# Side-chain substitutions in a minibinder against a carbon-nitrogen hydrolase family protein

An N-terminal methionine, flexible and sulfur-bearing, lay against several side chains of a 63-residue minibinder. It belonged to the target, a carbon-nitrogen hydrolase family protein from Actinomycetes, two of whose strands paired with those of the binder. All structures and changes in binding described here were computed, and none was measured.

Target sequence: MLVHASLYERADAADGLGYNTAILVSPSGELVGRTRKLHIPVTAGYYEDTYFRPGPAENAYPVYRPAELDGAAVGMPTCWDEWFPEVSRMYSLAGAEILVYPTAIGSEPAFPSFDTQPLWQHVIVGNGITAGTFMVVPNRFGDEGTVNFYGSSFISDPYGRILAQAPRDAPAVLVADLDLEQRKDWLDLFPFNTTRRPDTYARLAAPVDTSRPHGSEAS

Starting binder sequence: SSRKLPSPNGVRVVLLAKHVRSIREAFEAAKEALPDVDDSDFNDDLPLARAPGGFIVVIILYR

Each candidate was compared with its parent sequence, the best design up to that point.

## L46S

Binder L46, in a loop, rested against target V25 and G29. Replacing it with serine was predicted to strengthen binding, and the mutation was kept. S46 only grazed G29, while binder L48 settled onto target V25 and L31. The smaller residue may have made room for its neighbor on this hydrophobic patch.

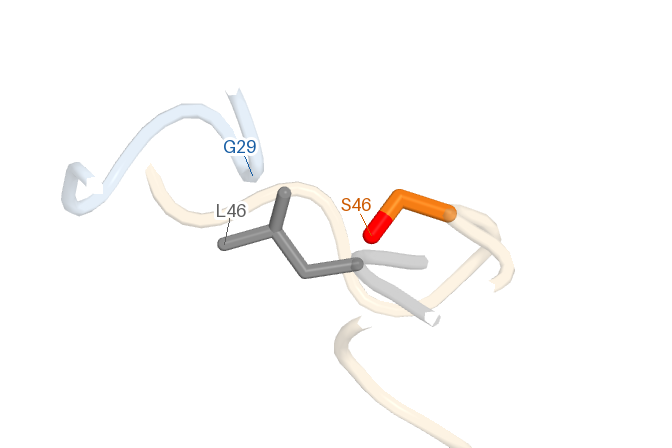
L46S near target G29, with the old binder laid onto the new pose, the old side chain gray, the new one orange and the target blue. Throughout, dashed lines are the polar contacts of just the one model drawn; the description keeps to bonds found in a majority of the models.

## L15N + A17V

In the binder's first strand, L15 contacted target P138, S153, I155 and L174, and A17 contacted target A172; both made backbone hydrogen bonds. The pair of mutations was predicted to be deleterious and was dropped. The candidate could not be placed reliably on the target, possibly because a polar amide suited the leucine's largely nonpolar surroundings poorly.

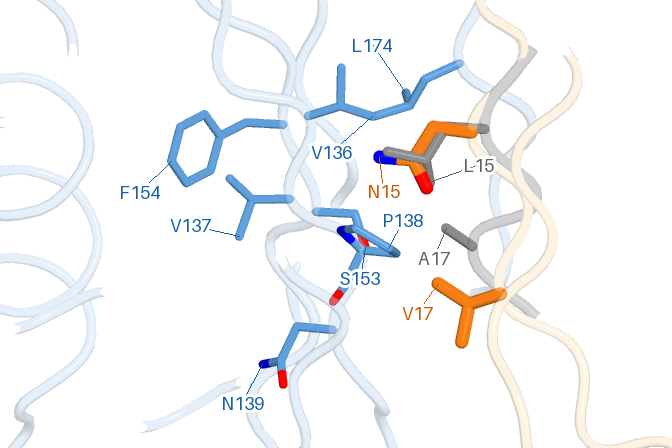
L15N + A17V with target residues including V136, P138, S153 and L174.

## I23K + F27K

From the binder's helix, I23 reached target V3 and V25, while F27 met target M1, V3 and P27. With lysine at both positions, the modelled interaction got weaker, and the parent sequence stood. No dependable binding mode emerged. Burying charges against nonpolar residues was probably costly, although neither mutation was tested alone.

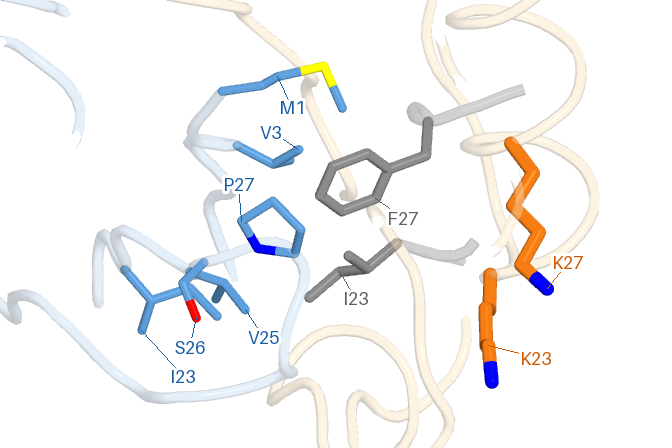
I23K + F27K, laid onto the earlier design's pose, near target M1, V3, V25 and P27.

## V11F + V57L

Binder V11, in the first strand, lay against target I98 and L180, while loop residue V57 skimmed target V3 and H4. Enlarging both was predicted to diminish binding, so neither change was retained. The binder's placement became uncertain; phenylalanine may have crowded the backbone pairing between position 11 and target L178.

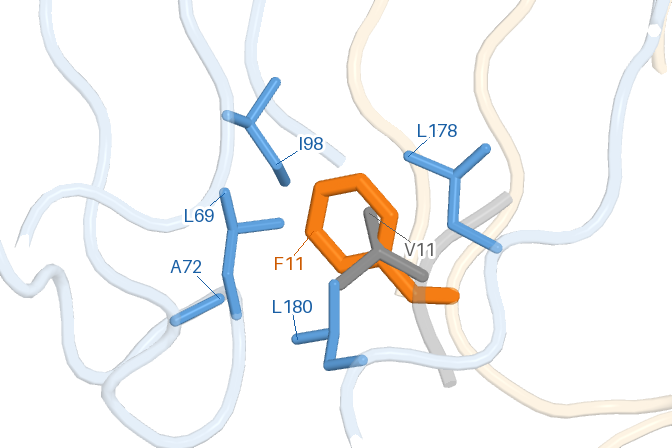
V11F among target L69, A72, I98, L178 and L180.

## Y62N

In the binder's second strand, Y62 made only glancing contact with target E68 and L69. The predicted effect of asparagine was positive, and it entered the parent sequence. N62 merely brushed target D177, which did not explain the gain. The benefit may have been indirect, since binder N9 and N43 gained hydrogen bonds to the backbones of target L180 and S28.

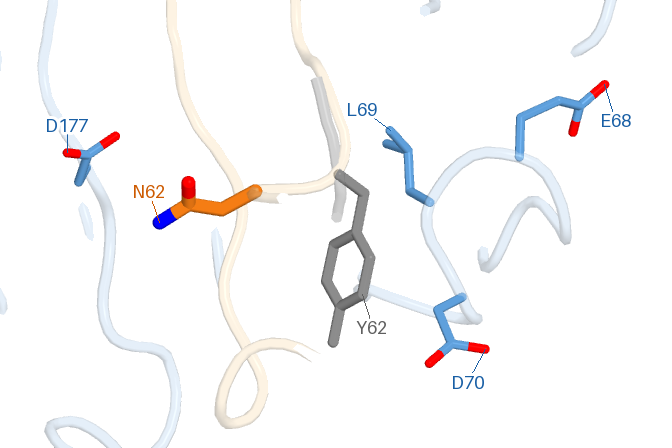
Y62N with target E68, L69, D70 and D177.

## L48Y + I56D

Two binder loop residues changed together: L48, which lay on target V25 and L31, and I56, which lay on target V3 and A5. The combination was predicted to boost binding and was carried forward. Y48 kept the leucine's partners and added target I23, whereas D56 made only light contacts. Broader coverage by the aromatic ring was a plausible reason, but the two contributions could not be separated.

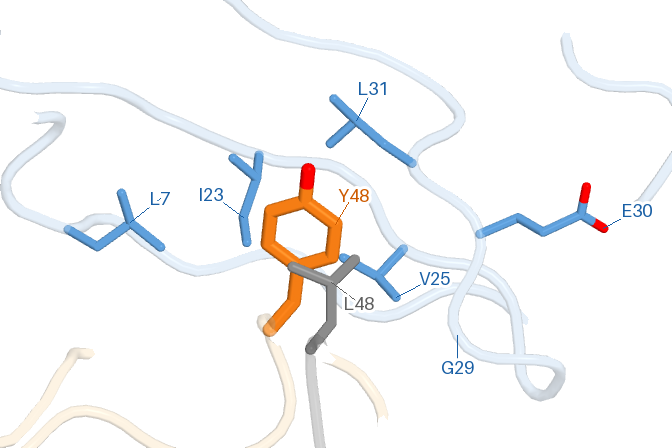
L48Y beside target residues including I23, V25 and L31.

## R12Y

Binder R12, in the first strand, leaned on target V175 and formed a salt bridge with target D177. Tyrosine here was predicted to weaken binding, and arginine stayed. Y12 touched both partners but carried no charge, so the lost ion pair was the likely cost.

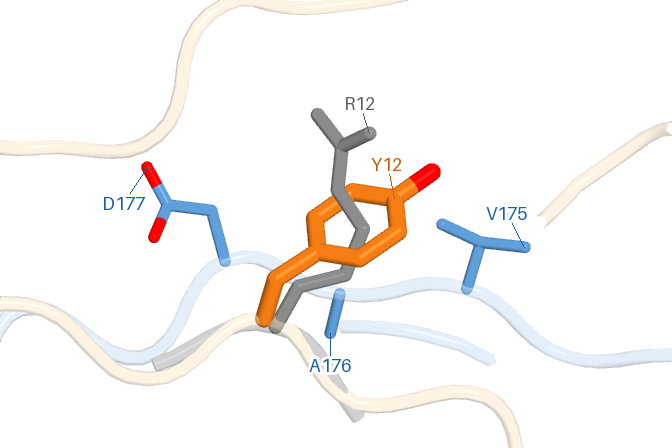
R12Y alongside target V175, A176 and D177.

## V57S

Binder loop residue V57 sat loosely against target V3, H4 and A5. Serine was predicted to be beneficial and was adopted. S57 rested on target P138, suggesting that a small, unbranched side chain let the loop find a closer fit.

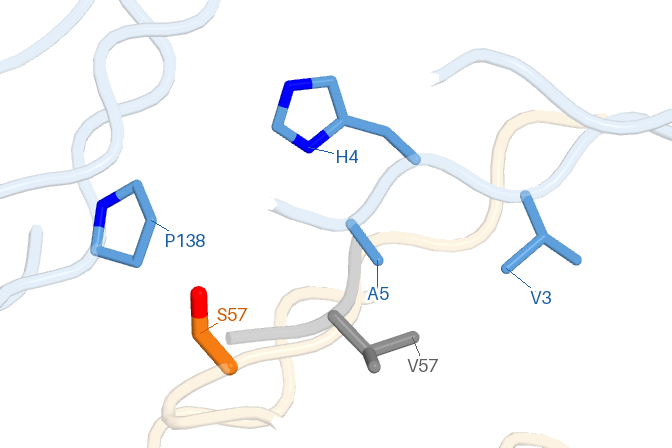
V57S with target V3, H4, A5 and P138.

## A17W + D41W

Binder A17 paired with target A172, and loop residue D41 lightly touched target P27 and S28. The predicted effect of the two tryptophans was negative, and they were discarded. W17 spread over target P138 through F141, and W41 over target M1, V3 and P27. However, binder L15 lost its packing on target L174, and binder F27 left M1, so the added bulk may have displaced better contacts.

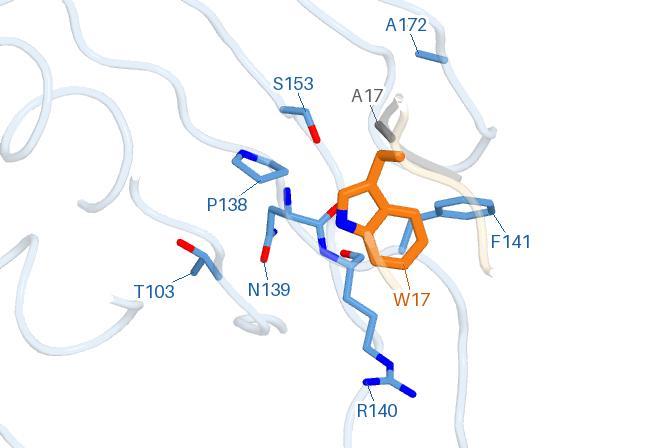
A17W near target P138, N139, R140, F141 and A172.

## N9T

In a binder loop, N9 was hydrogen-bonded to target E181 and, through its backbone, to target L180. Threonine was predicted to be neutral, leaving the parent sequence unchanged. T9 kept only the backbone bond, which suggested that the bond to E181 contributed little.

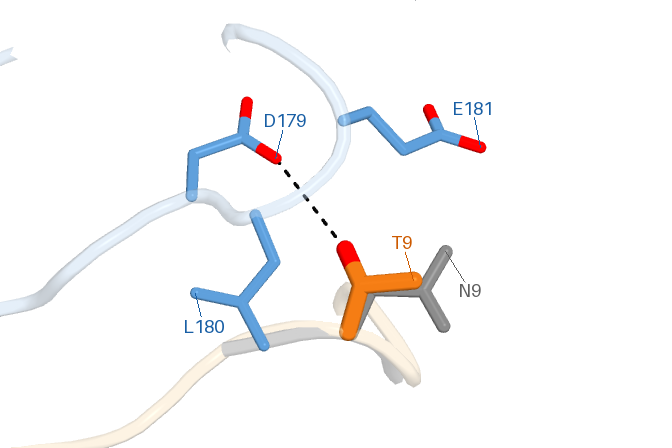
N9T beside target D179, L180 and E181.

## S7Y + N62Y

Binder loop residue S7 scarcely reached target D179, while N62 by now rested on target M1. With tyrosine at both sites, the modelled interaction got stronger, and this candidate became the parent sequence. Y7 lay along target D177, L178 and D179, binder P6 gained contact with D177, and the restored Y62 stayed on M1. The added loop packing may have helped, though neither mutation could be credited alone.

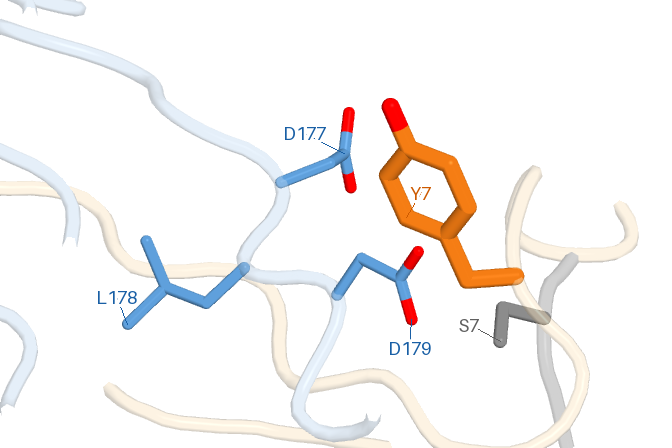
S7Y with target D177, L178 and D179.

## A17M + D41E

Binder A17 still sat against target A172, and D41 was at the fringe of target P27. Lengthening both side chains was predicted to diminish binding, and the candidate was set aside. M17 reached target P138 and N139, while E41 remained peripheral. Binder L15 lost contact with target I155, so methionine, like tryptophan, may have disturbed the nearby leucine.

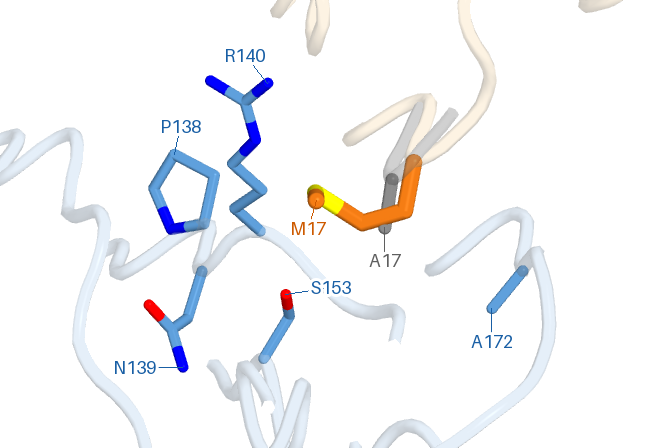
A17M near target P138, N139, R140, S153 and A172.

## A17V

Binder A17, the partner of target A172, was next changed to valine alone. Predicted binding was essentially unchanged, and alanine was retained. V17 preserved the backbone bond and touched target F141. This tolerance implicated L15N in the earlier L15N + A17V result, although the parent sequences differed.

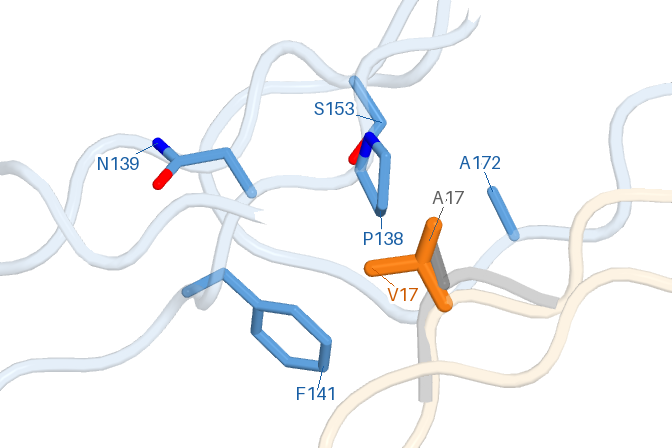
A17V with target P138, N139, F141, S153 and A172.

## F27I + R63M

Binder F27 covered target M1 and V3, while the terminal R63 hydrogen-bonded to the backbone of target L69 and formed a salt bridge with target D70. Mutating both was predicted to be deleterious, and the parent sequence was kept. I27 hardly reached M1, and M63 stayed against L69 and D70 without either polar interaction. The missing ring, the missing charge or both could have been responsible.

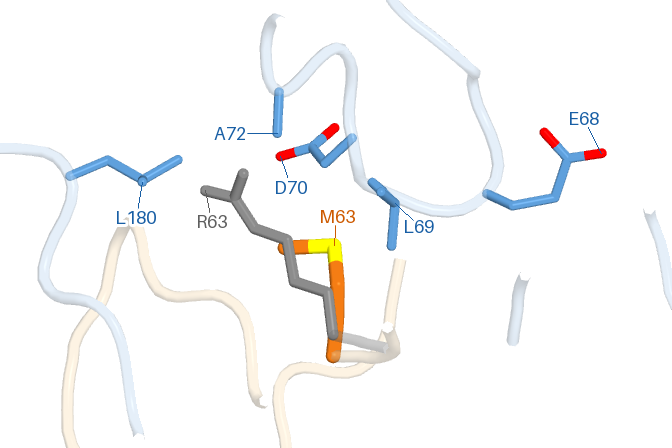
R63M near target residues including E68, L69 and D70.

## Y7N + A29E

Binder Y7 lay across target D177 through D179, and helix residue A29 grazed target V173. The predicted effect of the two mutations was neutral, and neither was adopted. N7 had no persistent partner, and E29 only skimmed V173. The tyrosine's packing therefore seemed dispensable, unless glutamate offset its loss.

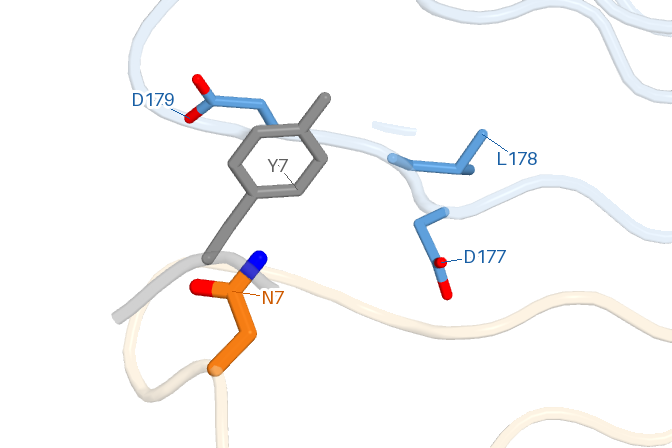
Y7N beside target D177, L178 and D179.

## Y48R

Binder Y48 spanned target I23, V25 and L31. Arginine was predicted to weaken binding greatly and was rejected. R48 touched the same residues and hydrogen-bonded to the backbone of target G29, but binder N43 and S46 lost bonds to target S28 and G29, and binder F42 left V25. A charge on this hydrophobic patch probably carried a desolvation cost and unsettled the loop.

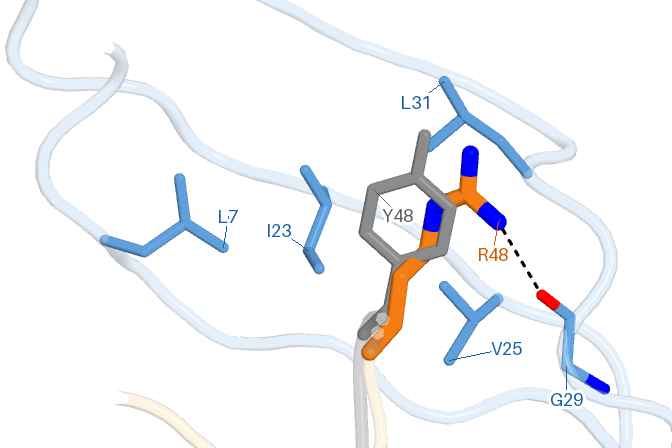
Y48R among target L7, I23, V25, G29 and L31.

## S7Y + L46S + L48Y + I56D + V57S

The best design overall came from the S7Y + N62Y candidate. It carried five net mutations, position 62 having returned to tyrosine, and was predicted to bind far more strongly than the start, with a confidently modelled interface. In that structure, binder D56 formed a salt bridge with target R140.

Final binder sequence: SSRKLPYPNGVRVVLLAKHVRSIREAFEAAKEALPDVDDSDFNDDSPYARAPGGFDSVIILYR

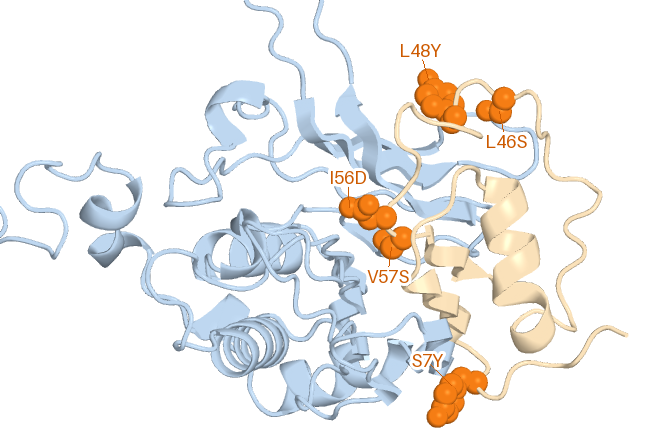
The whole final complex, with the target pale blue, the binder pale orange and side chains that differ from the start as orange spheres.

The predictions favored a binder that paired backbones along two target strands: binder positions 11, 13, 15 and 17 with target L178, A176, L174 and A172, and binder I59 and L61 with target H4 and L2. Aliphatic side chains suited these positions, with alanine or valine sufficient at 17. Hydrophobic binder residues at 23 and 27 covered the region of target M1 and V3, while tyrosine at 48 covered target I23, V25 and L31. Serine was preferred at binder loop positions 46 and 57, and arginines at 12 and 63 complemented target D177 and D70, with clearer evidence for R12. Binder positions 7, 9 and 29 appeared more tolerant.

Above all, the predictions disfavored arginine at binder position 48. The paired mutations argued, less conclusively, against polar or charged residues at 15, 23 and 27, and against bulky ones at 11 and 17.